The binder, an antibody Fv, covered a broad face of a rhodanese-related sulfurtransferase from Sphingobacteriaceae: a short strand, the loops beside it and parts of the surrounding helices.

Target sequence: MESISAIELKQRISNNDSLIMIDVRDNIEFHSFNIGGIHVPLGKLENYIEDCDLDKQDEIVVICQRGLRSKTAAVILLNKGFMNVRNLSGGLLALRKASMN

Starting design: VH: QVQLVQSGAEVKKPGSSVKVSCKASGGNPDLYMISWVRQAPGQGLEYLGYIEIPSESTNYNEKFKGRVTITADKSTSTAYMELSSLRSEDTAVYYCARSSLVINPPPGDMYVWGQGTMVTVSS VL: DVVMTQSPLSLPVTLGQPASISCRSSQSVENIVGTRLLNWFQQRPGQSPRRLIYKVSNRDSGVPDRFSGSGSGTDFTLKISRVEAEDVGVYYCMQSLQYPFTFGQGTKLEIK

The predicted pose of the binder on its target:
């Protein structure tokens, strides 16, 4: 399982790179604050990926608040045959910290 | 290239419900969300809520107190907005609009709009 | 909810002259990675809204370059360098940082 650092993710977004992101936080967390992407609470992830049209080869960044739920999400995706899954290390908290310079 | 085609105009009585459809064609078939916006005659735009097509995750503007339900049918590429317990002040044109769920680059938020559906609520 | 306040609400302009529309947000529209989620829409008479500008200053494909967007802090501006007859309509700013998305009241642009 690979990770992506907050610094790298910020740079890719700033450089206009296209990204597929899955935010696995609950509804309350996502509604109050997010950076976009596909919203799939962790408990619904297995059902989502059985019907999803994502290519197994697509780069997918999984995110949550601290990087722990999204690590679980990354394992779920890898077990379903996705080959290019990256967990945001330290989650959105680390991204906020990196964005403060 | 991307088009959103909505269902036709409706005339409803107070207390009833309306369900408006929004069929998407073209573009990326699975990485978008559909927002619903309304415009009362001579008034501005008001956001109702959205559905993410891939996950069917929804969020509703609390102003409507649970009267709005947004659903989708992936097999027909169609989103639906249902407004219940209709009042005369719900008379408006209802629009759907598409946003991309892919981060950078464009198209981003609400880059394509449907043609609008007039809903008239009168006794 | 984030309140978006436009001025003026009515904007009569002489053909060929510049026009400027102001939009102010009640709070920041910038997310944690520095993206400012401020959009401008045009609604011509009898038509659906059409997006003109996204992320403060980016023109959509097919939008004439006489349209430009700018802003700093919570203050944003849509400018039309030389108004043409086809520019008649209502212009809305919208923030897309925080749900629900919210629009300004609209600015009706008319030719004098």
């Amino acid at each position: 399982m690979e990770s992506i650092s907050a610094i790298e993710l910020k740079q890719r977004i700033s450089n206009n790179d296209s990204l597929i992101m899955i935010d696995v936080r609950d509804n309350i967390e996502f509604h109050s604050f997010n950076i976009g992407g596909i919203h799939v609470p962790l408990g619904k992830l297995e059902n989502y990926i059985e019907d999803c049209d994502l290519d197994k080869q697509d780069e997918i960044v999984v995110i949550c608040q601290r990087g722990l739920r999204s690590k679980t999400a990354a394992v779920i995706l890898l077990n379903k045959g996705f080959m290019n899954v990256r967990n945001l290390s330290g989650g959105l908290l680390a991204l906020r910290k990196a964005s403060m310079n | 290239q991307v088009q959103l085609v909505q269902s036709g105009a409706e005339v409803k009585k107070p207390g009833s419900s309306v369900k408006v459809s929004c069929k998407a064609s073209g573009g990326n078939p699975d990485l978008y969300m559909i927002s619903w916006v309304r415009q009362a005659p001579g008034q501005g735009l008001e956001y109702l809520g959205y559905i993410e097509i891939p996950s069917e995750s929804t969020n509703y503007n609390e102003k409507f107190k649970g009267r709005v339900t947004i659903t989708a049918d992936k097999s027909t590429s169609t989103a639906y907005m249902e407004l219940s317990s209709l009042r005369s002040e719900d008379t408006a044109v209802y629009y759907c609009a598409r946003s991309s769920l892919v981060i950078n680059p464009p198209p981003g938020d609400m880059y394509v709009w449907g043609q609008g559906t007039m809903v008239t609520v009168s006794s | 909810d984030v309140v978006m306040t436009q001025s003026p609400l009515s904007l009569p302009v002489t053909l060929g002259q510049p026009a400027s529309i102001s939009c102010r947000s009640s709070q920041s529209v910038e997310n944690i990675v520095g993206t400012r989620l401020l959009n401008w829409f045009q609604q011509r008479p009898g038509q659906s809204p059409r997006r003109l500008i996204y992320k403060v200053s980016n023109r959509d494909s097919g939008v004439p370059d006489r349209f430009s967007g700018s802003g700093s802090g919570t203050d944003f501006t849509l400018k039309i360098s030389r108004v043409e007859a086809e520019d008649v309509g209502v212009y809305y700013c919208m923030q897309s940082l925080q749900y629900p998305f919210t629009f300004g009241q609209g600015t009706k642009l008319e030719i004098k």

Every structure and outcome here was computed, and nothing was measured at the bench. Binder residues are marked HC (heavy chain) or LC (light chain), and unmarked residues belong to the target. Numbering is sequential along each chain and follows no antibody scheme. Each mutant was compared with the template, meaning the best design up to that point.

## HC L101F and LC Y99T

HC Leu101, in CDR-H3, rested against Ile38, while LC Tyr99, in CDR-L3, grazed His31 and Asn34. Replacing both was predicted to be deleterious. HC Phe101 made a main-chain hydrogen bond with Gly37 but left Ile38, as did HC Glu52, and LC Thr99 held no lasting contact. Poorer coverage of the hydrophobic Ile38 may explain the result, though neither mutation was isolated.

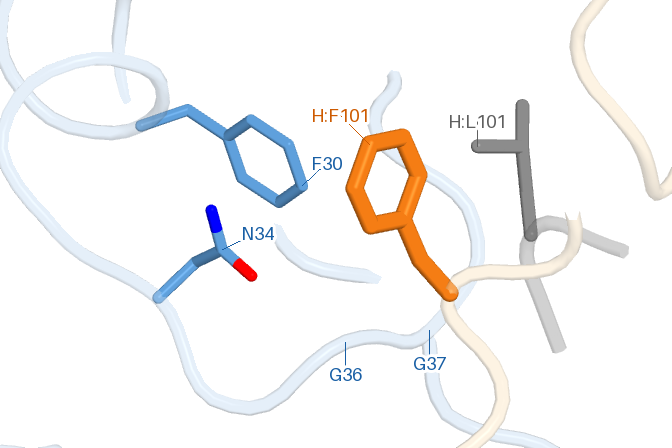
HC L101F near Phe30, Asn34, Gly36 and Gly37, with the old binder superposed on the new pose, the old side chain gray, the new one orange and target residues blue. Throughout, dashed lines are the polar contacts of just the one model drawn; the discussion ignores those that don't recur across predictions.

## HC N59D and LC I32T

HC Asn59, in CDR-H2, hydrogen-bonded to His31, and LC Ile32, in CDR-L1, nestled among Phe33, Ile35, Leu95 and Arg96. This mutant was predicted to be strongly deleterious. It could not be placed reliably on the target, so its contacts were unknown. A smaller, polar threonine would plausibly suit that largely hydrophobic patch poorly, but the new charge may also have mattered.

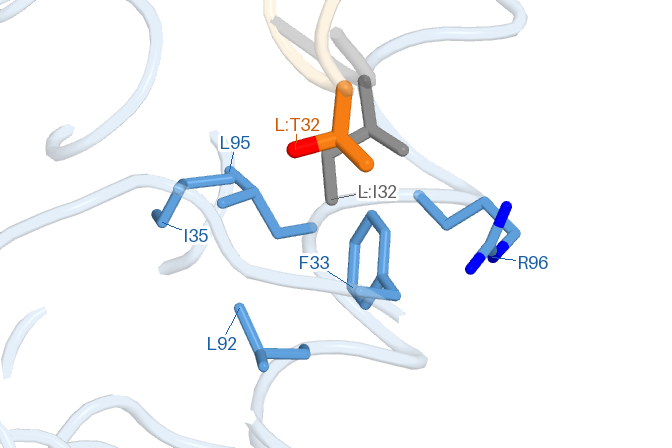
LC I32T superposed on the earlier design's pose, with Phe33, Ile35, Leu92, Leu95 and Arg96.

## LC T35Q and LC F101W

LC Thr35, in CDR-L1, only just reached Ile13, and LC Phe101, in CDR-L3, had no stable target contact. The pair was predicted to be beneficial and was carried forward. LC Gln35 now lay against Ile13, probably thanks to its longer side chain. LC Trp101 still did not engage the target, although an indirect contribution remained possible.

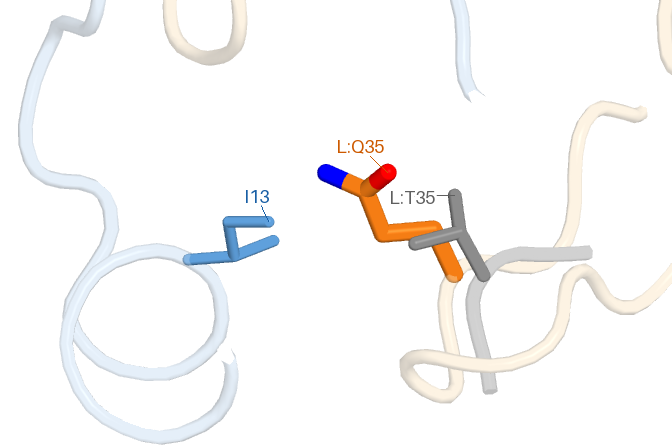
LC T35Q beside Ile13.

## HC N59L and HC N104H

In the new template, HC Asn59 leaned on His31, while HC Asn104, in CDR-H3, touched Asn16 and hydrogen-bonded to the backbone of Ile13 and Asp17. The predicted effect was deleterious. HC Leu59 still met His31, but HC His104 merely lay against Ser18. The lost hydrogen bonds were the likelier cause, since an imidazole ring cannot easily reproduce the geometry of an amide.

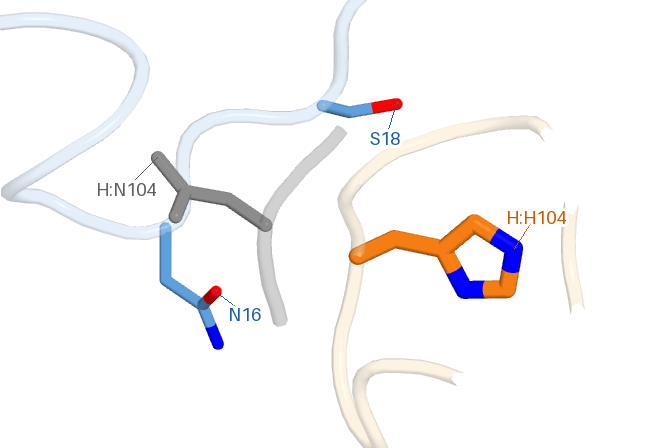
HC N104H near Asn16 and Ser18, with the old binder superposed on the new pose.

## LC R36T

LC Arg36 sat in CDR-L1 without a persistent partner on the target. Its mutation was predicted to be neutral, and the template stood. Threonine found no partner either, suggesting that the interface depended little on this positive charge.

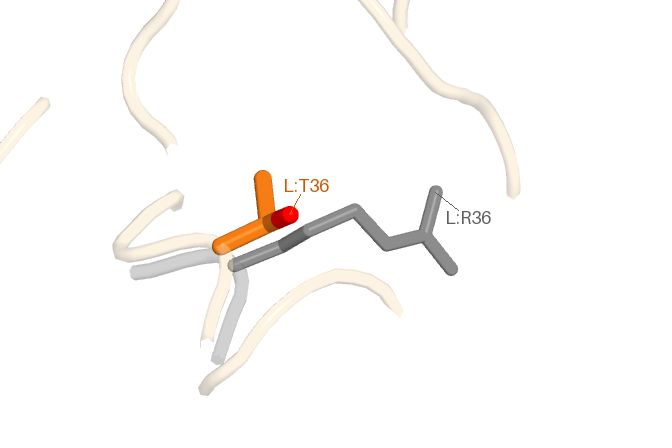
LC R36T, with no target residue near enough to draw.

## HC E56G and HC G108D

Neither HC Glu56, in CDR-H2, nor HC Gly108, in CDR-H3, made steady contact with the target. Together the mutations were predicted to be beneficial, and both entered the template. The new residues also stayed clear of the target, so contacts did not explain the gain. Altered loop conformation or charge distribution was a possibility.

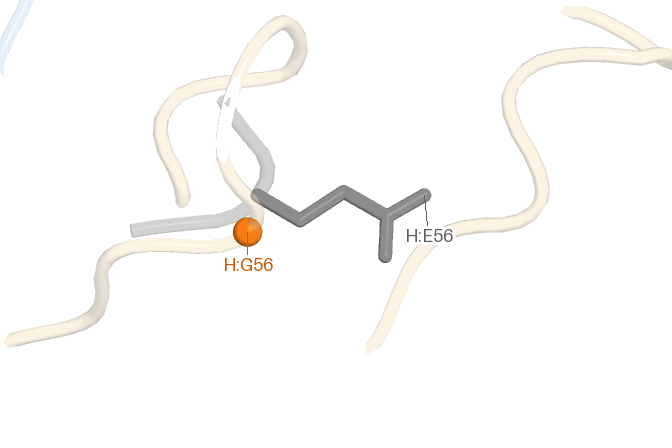
HC E56G, with no target residue within drawing range.

## HC N59S

HC Asn59 still lay against His31. Shortening it to serine was neutral in the prediction and was not adopted. Serine kept the contact, which apparently did not require an amide.

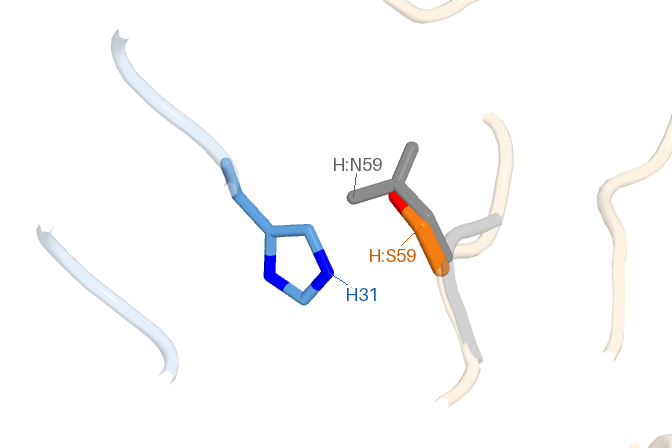
HC N59S beside His31.

## HC V102Y

HC Val102, in CDR-H3, sat against Ser18, just before the target's strand. Tyrosine here was predicted to be deleterious. It touched Ile20 as well as Ser18, so the contacts offered no clear reason. Perhaps the compact, beta-branched valine better supported the loop's shape along the strand.

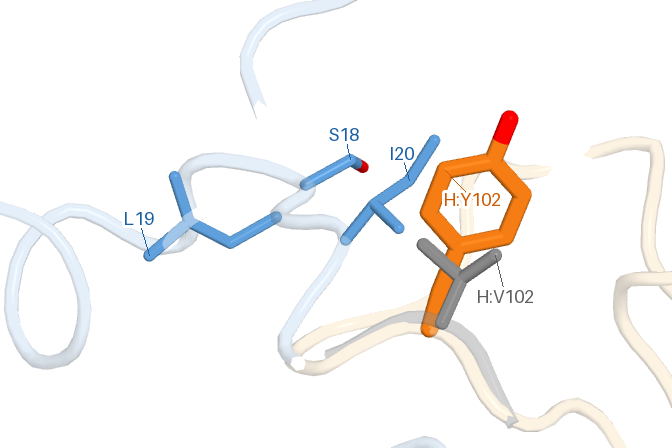
HC V102Y with Ser18, Leu19 and Ile20.

## HC N104S and LC V33L

HC Asn104 hydrogen-bonded to the backbone of Ile13 and Asp17 and, through its own main chain, to Ser18. LC Val33, in CDR-L1, touched Ile13 and Leu95. The double mutant was predicted to be strongly deleterious. HC Ser104 only skimmed the target, without those bonds, while LC Leu33 added Ile35 and LC Gln35 lost Ile13. Serine was probably too short to bridge the target loop, and leucine may have disturbed the fit around Ile13.

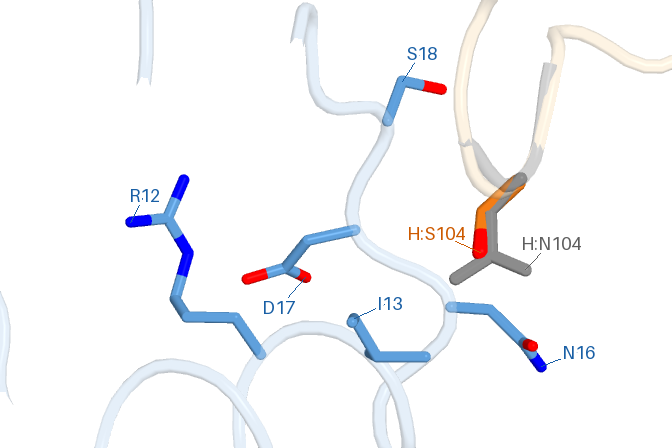
HC N104S with Arg12, Ile13, Asn16, Asp17 and Ser18.

## HC P54G

HC Pro54, in CDR-H2, pressed against Ile38 and Tyr48. Glycine was predicted to be beneficial, and this mutant became the template. HC Gly54 itself hardly met Tyr48, but contacts shifted in CDR-H1: HC Asp30 now lay against Tyr48 and hydrogen-bonded to it, and HC Asn28 bonded to the Asp53 backbone. Removing the rigid ring may have let the neighboring loop settle, outweighing the contacts given up, including a main-chain bond from HC Thr58 to His31.

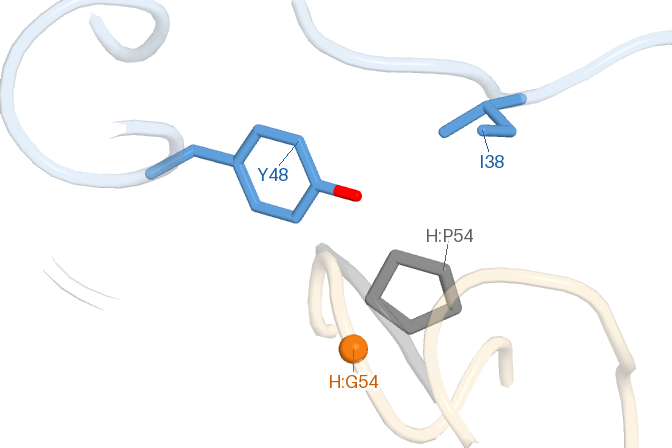
HC P54G with Ile38 and Tyr48.

## HC T58V and HC N59F

In CDR-H2, HC Thr58 brushed His31 and HC Asn59 rested on it. Making both hydrophobic was predicted to be neutral, leaving the template unchanged. Valine and phenylalanine reproduced those contacts, so the extra nonpolar surface seemingly found little more to bury.

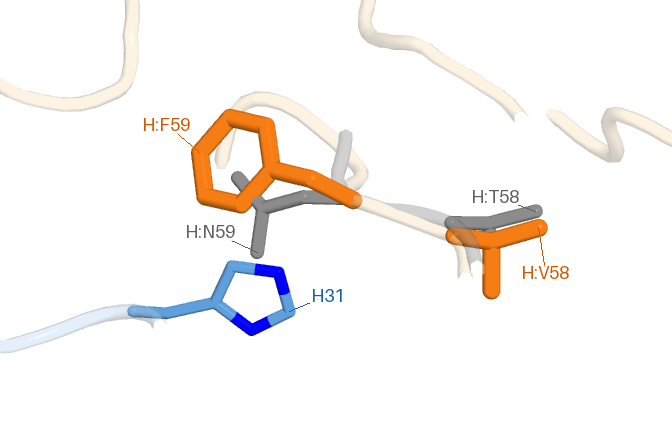
HC N59F and HC T58V beside His31.

## HC I103L and HC N104S

HC Ile103, in CDR-H3, fitted among Ile13, Leu19, Met21 and Gly36 and paired its backbone with that of Leu19, while HC Asn104 bonded to the adjoining loop. This combination was deleterious by prediction. HC Leu103 kept the backbone pairing but packed against Ile13 alone, and HC Ser104 again lost the hydrogen bonds. Either the altered branching or the missing amide could have been responsible.

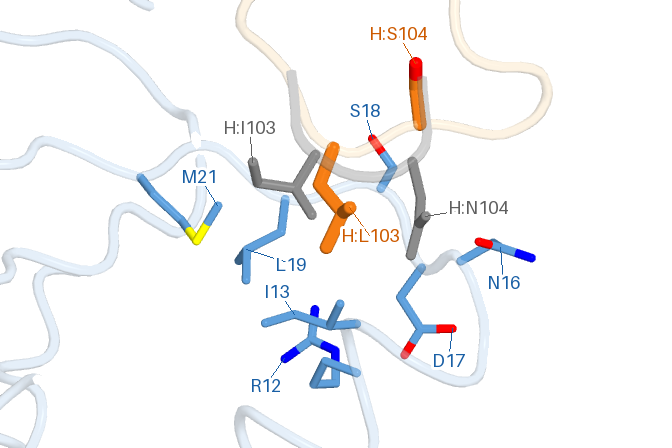
HC I103L and HC N104S with Ile13, Asn16, Asp17, Ser18, Leu19 and Met21.

## HC D30S and HC E52Q

HC Asp30 touched Tyr48, Cys52 and Leu54 and hydrogen-bonded to Tyr48 and the Asp53 backbone, close to that aspartate's like charge. HC Glu52, in CDR-H2, lay across Ile38 and His39 and bonded to the His39 backbone. Removing both charges was predicted to be neutral, and neither mutation was kept.

HC Ser30 retained only Leu54 and the Asp53 bond, whereas HC Gln52 added a bond to the Gly37 backbone. Framework HC Lys74 gained a salt bridge with Asp51, but HC Tyr50 and LC Tyr99 let go of His31. Gains and losses may have cancelled.

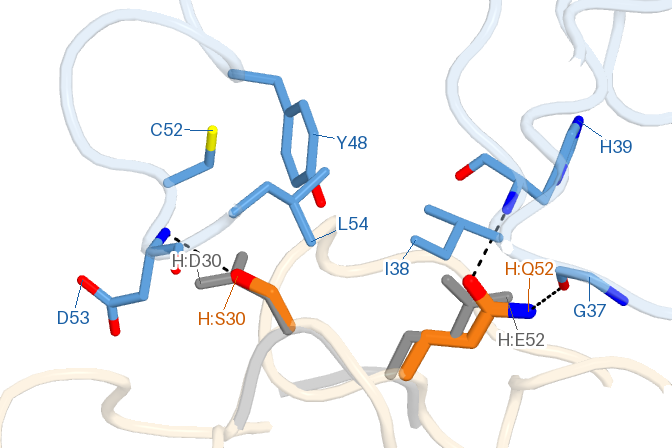
HC D30S and HC E52Q with Gly37, Ile38, His39, Tyr48, Cys52, Asp53 and Leu54.

## HC Y50T and HC S57Q

From CDR-H2, HC Tyr50 hydrogen-bonded to His31 and HC Ser57 to His39. The prediction for this pair was neutral, so the template stayed. HC Thr50 fell out of contact, but HC Gln57 bonded to Asn27 and touched Pro41, and the HC Thr58 backbone bonded to His31. These alternatives probably compensated.

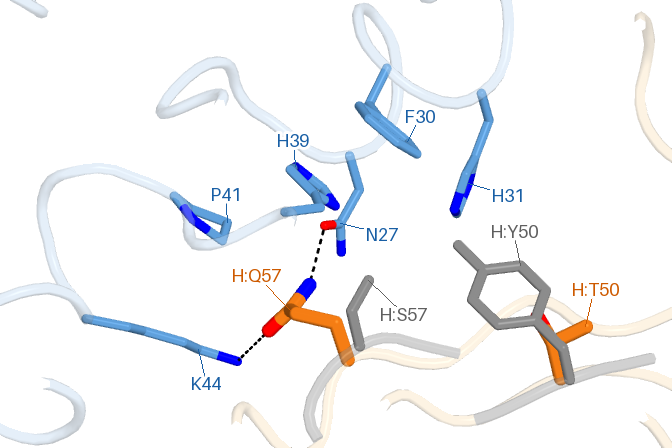
HC S57Q and HC Y50T with Asn27, Phe30, His31, His39, Pro41 and Lys44.

## HC D30S

HC Asp30, with its bonds to Tyr48 and the Asp53 backbone, was now mutated alone. Serine was predicted to be neutral and was not retained. It kept Leu54 and the Asp53 bond but lost Tyr48 and Cys52, while HC Asn28 settled against Asp53. Relief of charge repulsion may have offset the losses. By inference, HC E52Q had also made little difference.

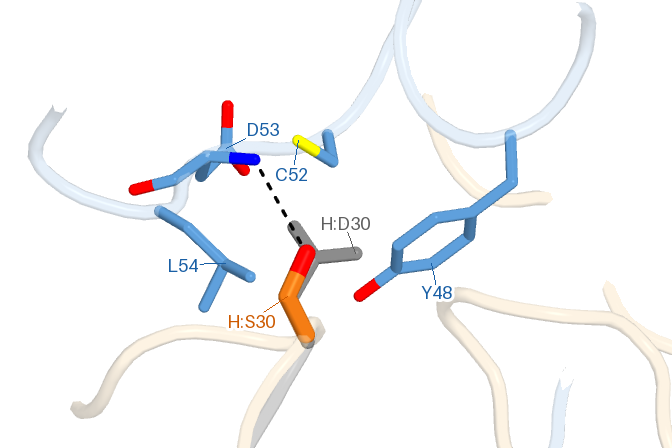
HC D30S with Tyr48, Cys52, Asp53 and Leu54.

## The best design and what the target favored

The best design was the HC P54G mutant, which also carried HC E56G, HC G108D, LC T35Q and LC F101W. Relative to the start, this set was predicted to be strongly beneficial, and the interface was modelled with confidence.

Final design: VH: QVQLVQSGAEVKKPGSSVKVSCKASGGNPDLYMISWVRQAPGQGLEYLGYIEIGSGSTNYNEKFKGRVTITADKSTSTAYMELSSLRSEDTAVYYCARSSLVINPPPDDMYVWGQGTMVTVSS VL: DVVMTQSPLSLPVTLGQPASISCRSSQSVENIVGQRLLNWFQQRPGQSPRRLIYKVSNRDSGVPDRFSGSGSGTDFTLKISRVEAEDVGVYYCMQSLQYPWTFGQGTKLEIK

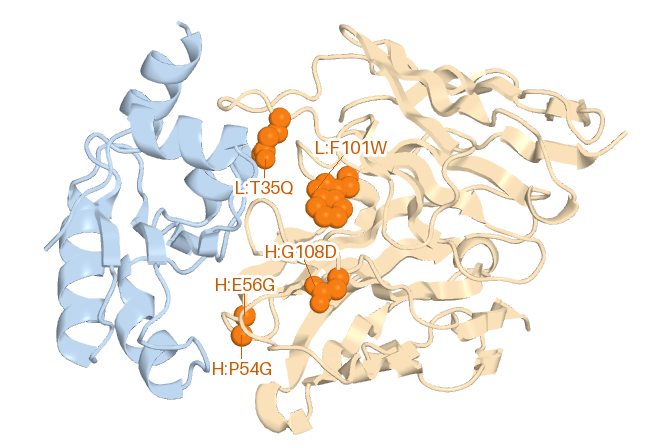
The whole final complex, with the target pale blue, the binder pale orange and side chains that differ from the start as orange spheres.

The predictions favored a CDR-H3 fitted closely to the target's strand and loops: leucine at HC 101 over Ile38, compact valine at HC 102, isoleucine at HC 103 against Leu19 and Met21, and asparagine at HC 104 bonding to exposed backbone. Alongside it, aliphatic LC Ile32 and LC Val33 covered the hydrophobic patch around Leu95, with LC Gln35 reaching Ile13. Apart from HC 102, these preferences rested on paired mutations.

They also favored glycine over proline at HC 54, with polar CDR-H1 residues meeting Tyr48 and Asp53. The polar contacts at HC 30, 50, 52 and 57 tolerated substitution, and HC 59 accepted serine or phenylalanine. The predictions argued against aromatic bulk at HC 101 or 102, against combining an acid at HC 59 with a polar residue at LC 32, and most consistently against giving up the amide at HC 104.